A minibinder against a rubrerythrin diiron-binding domain

The starting design was a 77-residue helical minibinder that lay against a rubrerythrin diiron-binding domain-containing protein from Desulfovibrionaceae, mainly through its third and fourth helices. Nothing was measured in the lab: the structures were predicted, and each effect was judged from the computed quality of the interface.

Target sequence: MAKFFKANEIATIAVEIEKKGREFYLRLEEAAKTEKTRELFHYLAVEETKHQGIFQALVDRLGDIELPAWATTDEYSSYIEGLIESHALFSDEAVEKRMSAMDDEKEAIRMAMSFEKDTLLFFIEMETFVPDSEKAAVRECAQEEKLHLIRLQAMYSQM

Starting binder sequence: RRRLTYEEVKRLLADLGPEYAEAFELYEDGEITLSQFLDRARAIAEREAAEDGEDDEDSVSRVFWKIIPIVVRAPRR

Here is the predicted structure of the unmutated complex.
């Protein structure tokens, strides 16, 4: 019969998103041309490590999810799969753009903003299906992704 | 796009290296969790990068990123 991700499997993917984000920001930090840009990317890499720990702990605690009222099992599975497959860090095009962005700081900031937006959407969805006791931790991570977008936009507008 | 069958997922993983498909069978059979599968896949990628003498972090990241989109399309048991 049709099944969908368990909540701990979705949290496992969140951990991998944070790991790849950390790698991305560390590479941008190493390639950065100004101290201001380098410090921003270092900070973002540290933030991804913090989020990684939060979601790893959720992997250990989460079980099955309850379907939202608006979706069948197949519809919700397709939605979650779509969020993961279209995530900026996982698409073939995003991989190529990331490699290109290492030479262009403005483009690197644009890619970072795209990563943060896709990650934010993923965390907002996770908040809907985790138990009430876990919602605050996930919401805090989502709020931090919003702050990351604000800082990246500020940097982008100065370039 | 339709979900991939387990055989199609294993074929795509085997194209990256036969050990990935072997590890996926353990997940398919319910013997390991998705997290345990991904830990094994990362370890396989690390070993293969070391054997090839490549830049470890970039090489491991490139292979591992291909694995995640493939496995999320697998049927759920």
């Amino acid at each position: 019969m049709a099944k969908f991700f368990k909540a701990n499997e979705i949290a496992t993917i969140a951990v991998e998103i944070e790991k790849k984000g950390r790698e991305f920001y560390l590479r941008l930090e190493e390639a950065a041309k100004t101290e201001k840009t380098r410090e921003l990317f270092h900070y973002l890499a540290v933030e991804e490590t913090k989020h990684q720990g939060i979601f790893q702990a959720l992997v250990d605690r989460l079980g099955d999810i309850e379907l939202p009222a608006w979706a069948t099992t197949d519809e919700y599975s397709s939605y979650i799969e779509g969020l993961i497959e279209s995530h900026a860090l996982f698409s073939d095009e995003a991989v190529e753009k990331r490699m290109s962005a290492m030479d262009d700081e403005k483009e690197a900031i644009r890619m970072a903003m795209s990563f943060e937006k896709d990650t934010l959407l993923f965390f907002i969805e996770m908040e809907t299906f985790v138990p009430d006791s876990e919602k605050a931790a996930v919401r805090e991570c989502a709020q931090e992704e919003k702050l990351h977008l604000i800082r990246l936009q500020a940097m982008y507008s100065q370039m | 796009r339709r979900r991939l069958t387990y055989e199609e997922v294993k074929r795509l993983l085997a194209d990256l290296g036969p050990e990935y498909a072997e590890a996926f069978e353990l997940y398919e059979d319910g013997e390991i969790t998705l997290s345990q599968f991904l830990d094994r896949a990362r370890a396989i990628a690390e070993r293969e990068a070391a054997e090839d003498g490549e830049d470890d972090e970039d090489s491991v990241s490139r292979v591992f990123w291909k694995i995640i989109p493939i496995v999320v399309r697998a049927p759920r048991r």

On the binder's fourth helix, Phe64, Trp65, Ile68, Pro69 and Val72 covered a strip formed by the target's Glu16, Lys20, Phe90, Phe5 and Ile84. From the third helix, Leu34 rested on target Glu9 and Ile13, and Leu38 on Glu16. Polar contacts surrounded this patch, including salt bridges from binder Arg42 to Glu16 and Glu23, Asp58 to Arg27, and Arg3 and Arg73 to Glu81. This design was the first baseline.

The first round made F64Y, which scored above the baseline. Binder Phe64 had lain against target Glu16, and tyrosine kept that packing while adding a hydrogen bond, a plausible gain since its hydroxyl suits a carboxylate. Nearby, binder Trp65 gained contact with Lys19 and Glu23, while Arg42 lost both its salt bridge to Glu16 and its unfavorable closeness to Lys19. F64Y was carried forward.

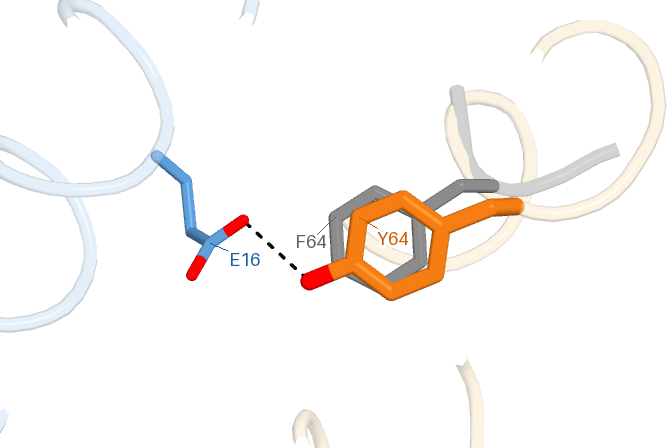
F64Y beside target Glu16, with the old side chain in gray, the new one in orange and target residues in blue. In every panel, a dashed line is a polar contact in that particular model; the text counts only contacts that most of the models share.

E57Y+I68Y, in round two, was predicted to be harmful. Binder Glu57 had sat near the like-charged target Glu23, and Ile68 on Glu16 and Phe90. The variant docked differently, with Tyr57 among target Leu26, Glu29, His42, Ala45 and Val46, and Tyr68 on Ile54 and Ala57. These contacts belonged to another pose, so they said little about either tyrosine's fit at the original site.

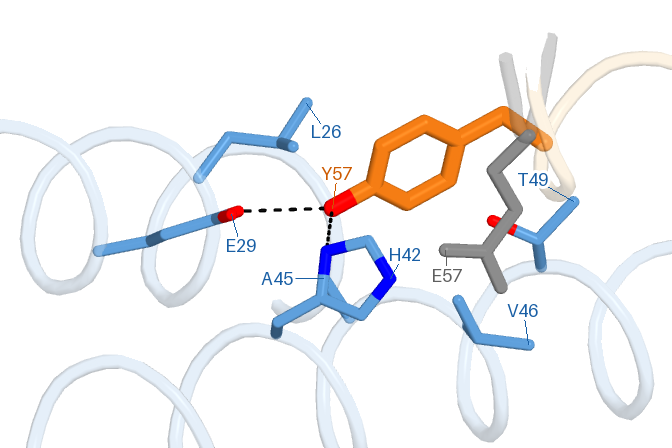
E57Y near target Leu26, Glu29, His42, Ala45 and Val46, with the old binder laid onto the new pose.

Round three paired P69Q+V72T and scored below the baseline. On the binder's fourth helix, Gln69 replaced proline's packing on target Phe90 with a hydrogen bond to its backbone, and Thr72 still met Phe5 and Ile84. The pose shifted, and binder Trp65 lost Lys19 and Glu23. Making both positions more polar may have suited this hydrophobic patch poorly.

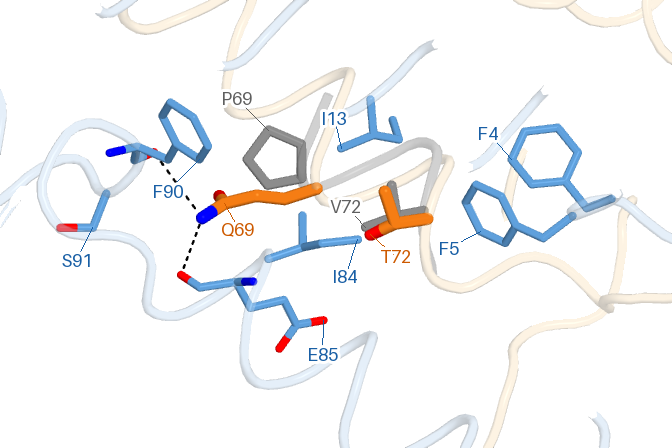
P69Q+V72T with target Phe5, Ile84 and Phe90.

In round four, E57Q+W65K scored far below the baseline, and no reliable pose emerged. Glutamine removed the binder's negative charge near target Glu23, while lysine replaced an indole that had spanned Glu16, Lys19, Lys20, Glu23 and Phe90. Trading that broad ring for a positive charge beside two target lysines seemed the likelier cause, though neither mutation was tried alone.

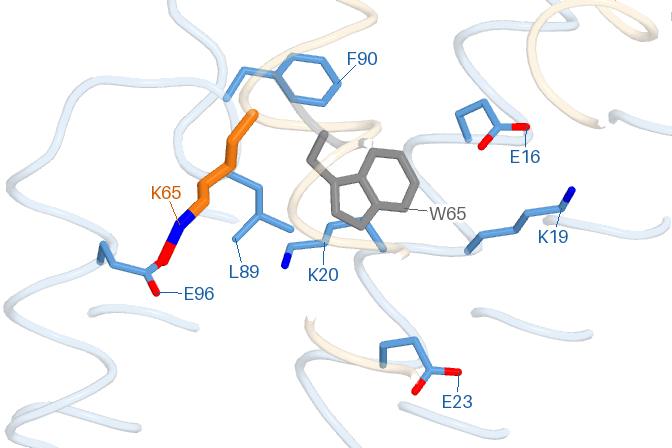
W65K among target Glu16, Lys19, Lys20, Glu23 and Phe90.

R3Y+Y27K followed in round five and was predicted to be very harmful. In the baseline, Arg3 in the binder's opening loop had hydrogen-bonded to target Ser77, and Tyr27 on its second helix to Glu9. Lysine might in principle pair with that glutamate, but the variant had no dependable placement in which to check.

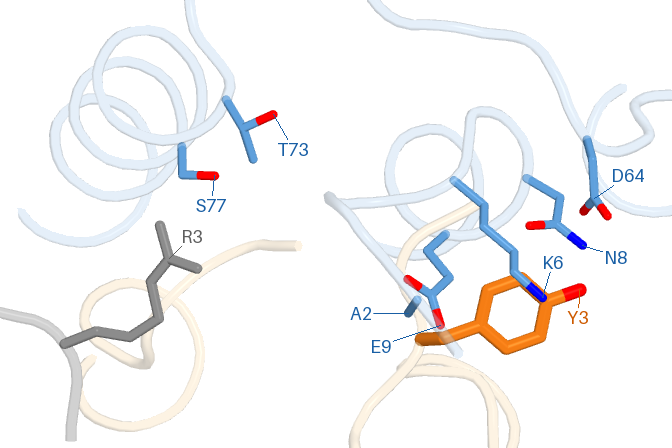
R3Y near target Glu9, Thr73 and Ser77, with the variant laid onto the earlier design's pose.

Round six tried P69R, which scored about level with the baseline. Binder Arg69 packed on target Phe90 as proline had, and also hydrogen-bonded to its backbone. Losses elsewhere may have offset this: binder Arg42 gave up its salt bridge to Glu23, and Trp65 its Glu23 hydrogen bond and Lys19 contact. The baseline kept proline.

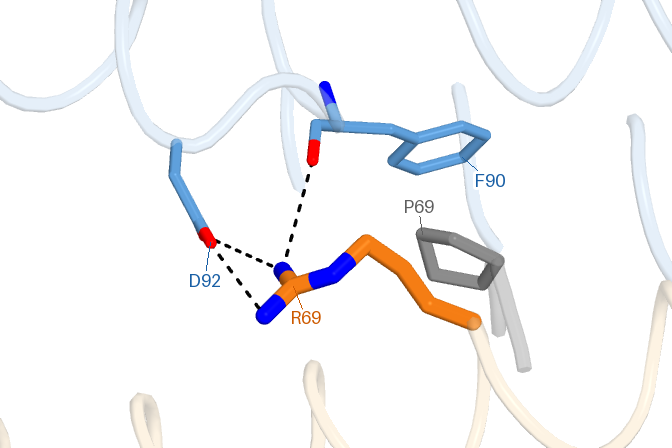
P69R beside target Phe90 and Asp92.

R76M, in round seven, was predicted to be harmless but no help, and was not kept. Near the binder's C terminus, methionine lay along target Lys3, Phe4 and Phe5 just as arginine had. This suggested that a long side chain mattered more here than a charge.

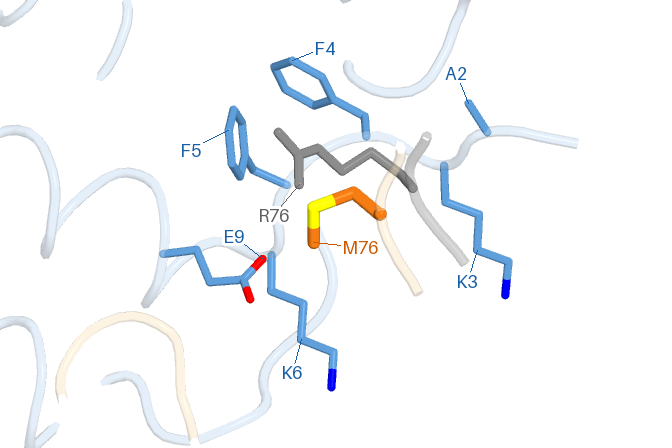
R76M along target Lys3, Phe4 and Phe5.

With D58L, round eight scored below the baseline. Asp58, on the binder's fourth helix, had formed a salt bridge with target Arg27, which leucine only grazed. Binder Trp65 also lost its packing on Glu23. As a single mutation, this was good evidence that the position preferred a charge partner for Arg27 to a hydrophobic group.

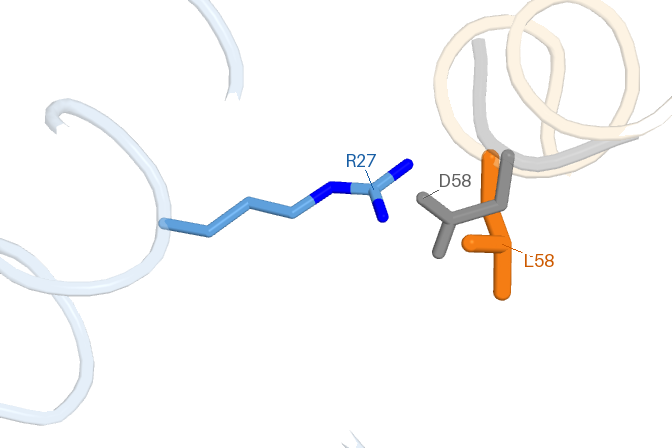
D58L opposite target Arg27.

Round nine combined E28A+I68F, and the pair was predicted to be helpful. Position 28, on the binder's second helix, had no consistent target contact before or after. Phe68 kept isoleucine's contacts with target Glu16 and Phe90 and also reached Ile13. A larger ring filling this largely hydrophobic space was the natural inference, although an indirect effect of helix-favoring alanine remained possible. Both mutations entered the baseline.

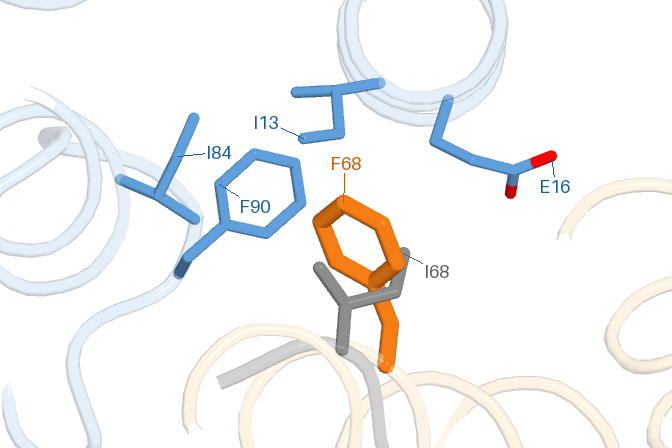
I68F among target Ile13, Glu16, Ile84 and Phe90.

R3T+W65Y scored far below that baseline in round ten, leaving the binder without a credible pose. Binder Arg3 had now been bridging to target Glu81 and hydrogen-bonding to the Lys3 backbone, a long reach for threonine. Tyrosine kept position 65 aromatic, but may not have matched tryptophan's coverage or its hydrogen bond to Glu23.

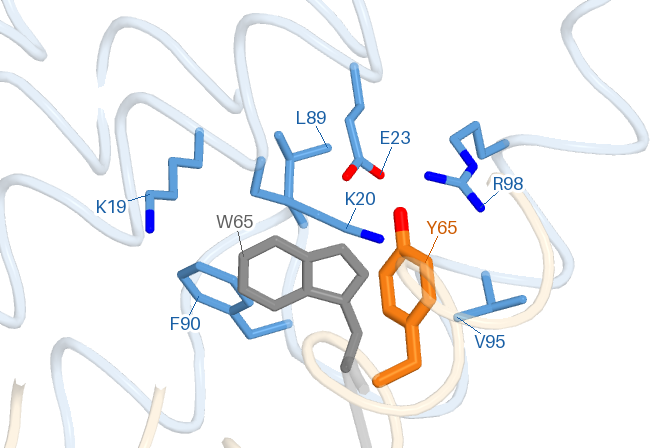
W65Y near target Lys19, Lys20, Glu23 and Phe90, with the variant laid onto the earlier design's pose.

For round eleven, E57Y+F68L was predicted to be strongly harmful. Binder Tyr57 replaced the like-charge encounter with target Glu23 by packing and a hydrogen bond, Leu68 touched the same Ile13, Glu16 and Phe90 as phenylalanine, and Val72 gained contact with Phe5. These contacts did not explain the drop.

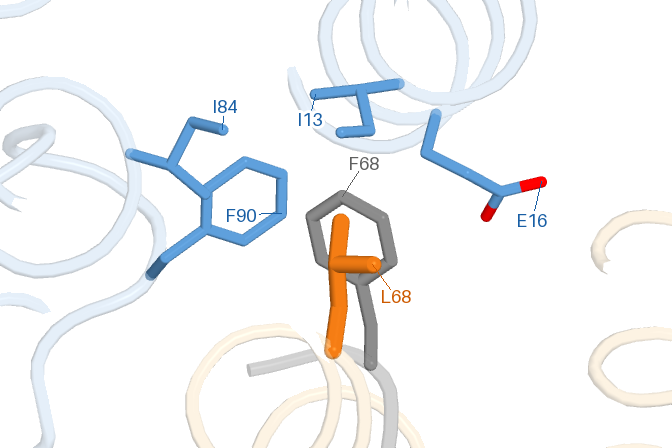
F68L among target Ile13, Glu16, Ile84 and Phe90.

Round twelve made S35R, which scored well below the baseline and could not be placed with any certainty. Ser35, on the binder's third helix, had only brushed target Thr12, Gln56 and Val59. A small residue that close to the surface may have had little spare room, so arginine probably crowded the interface.

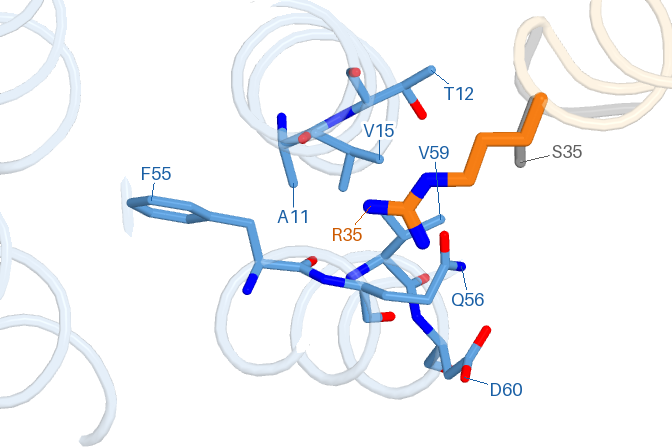
S35R near target Thr12, Gln56 and Val59, with the variant laid onto the earlier design's pose.

In round thirteen, D52A+W65Y was predicted to be very harmful, again with no trustworthy pose. Binder Asp52, on the third helix, had made no lasting target contact, whereas Trp65 had reached from target Glu16 to Phe90. Tyrosine at 65 had now accompanied a large drop with two different partners, which pointed toward the loss of tryptophan without isolating it.

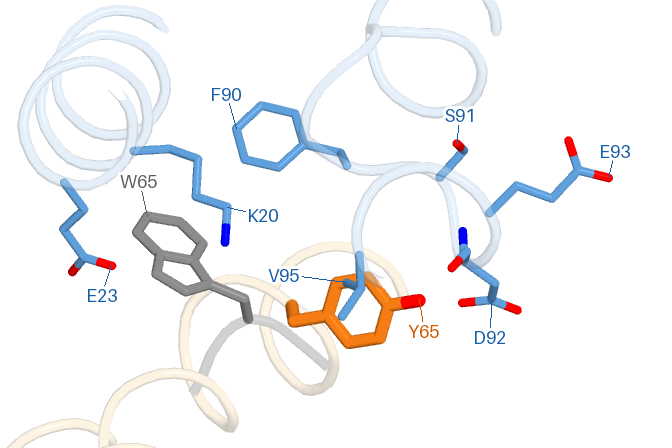
W65Y near target Lys20, Glu23 and Phe90, with the variant laid onto the earlier design's pose.

R42Q+R77K, in round fourteen, scored far below the baseline and left the docking uncertain. Binder Arg42 had held a salt bridge to target Glu23, which neutral glutamine could not form. Terminal Arg77 had merely sat near the like-charged target Lys6, and lysine kept that charge, making the lost bridge the more plausible cause.

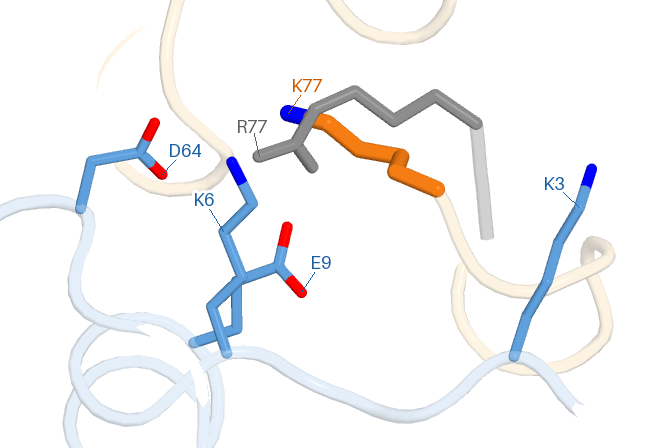
R77K near target Lys3, Lys6 and Glu9, with the variant laid onto the earlier design's pose.

Round fifteen brought L34V+L38P, predicted to be severely harmful. On the binder's third helix, Leu34 had packed on target Glu9 and Thr12, and Leu38 on Glu16. No convincing pose remained. Valine has less reach and proline tends to disrupt a helix from within, so either could have undermined this face.

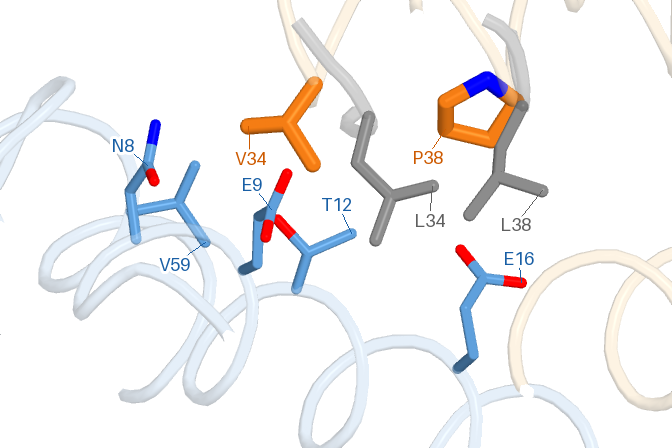
L34V+L38P near target Glu9, Thr12 and Glu16, with the variant laid onto the earlier design's pose.

In round sixteen, L38F+P69R scored far above the baseline. Binder Phe38 kept leucine's contact with target Glu16 and extended to Thr12. Arg69 packed on Phe90, which proline by then scarcely reached, and Tyr64 regained packing on Glu16. P69R alone had made little difference earlier, hinting that the new ring contributed much of the gain, but the baseline had since changed and the two may have cooperated. Both were kept.

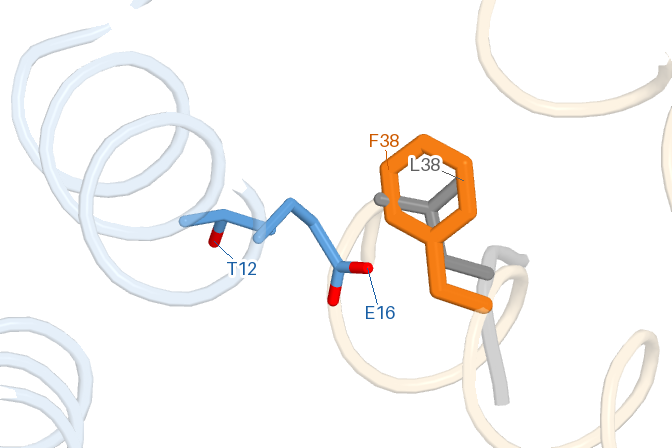
L38F against target Thr12 and Glu16.

That variant was the best overall. It carried E28A+L38F+F64Y+I68F+P69R, had a confidently predicted interface and scored far above the starting design.

Final binder sequence: RRRLTYEEVKRLLADLGPEYAEAFELYADGEITLSQFFDRARAIAEREAAEDGEDDEDSVSRVYWKIFRIVVRAPRR

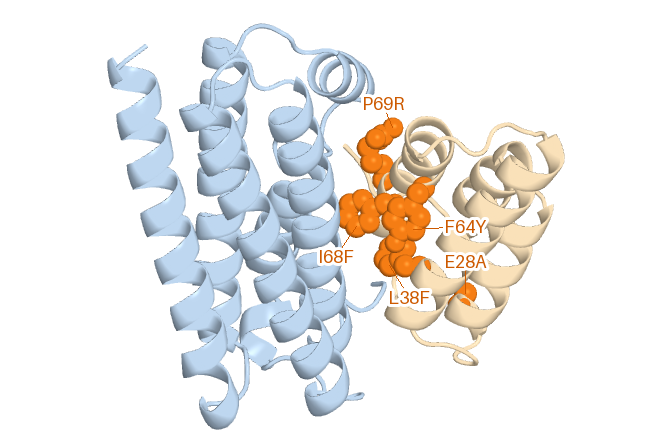
The whole final complex, with the target in pale blue, the binder in pale orange and side chains that differ from the start as orange spheres.

Overall, the predictions favored a binder that surrounded target Glu16 with aromatic rings and carried that packing across to Phe90. The favored binder had Phe38 toward Thr12, Tyr64 hydrogen-bonding to Glu16, Phe68 toward Phe90, and Trp65 spanning Lys19, Lys20, Glu23 and Phe90. Of these, only Tyr64 was isolated by a single mutation. Around them, the models favored an acid at binder position 58 for target Arg27 and, less certainly, Arg42 for Glu23, Leu34 and Tyr27 at Glu9, Arg3 toward Glu81, and a nonpolar residue at 72 for Ile84. Position 69 accepted arginine against Phe90, and 76 either arginine or methionine.

The predictions argued most directly against arginine at binder position 35, which probably needs to stay small, and leucine at 58. From paired mutations, they also cautioned against replacing Trp65, putting proline at 38, or placing tyrosine or leucine at 68. Every variant that replaced Glu57 scored lower too, always with a second mutation, so relieving its apparent repulsion with target Glu23 remained an unproven idea.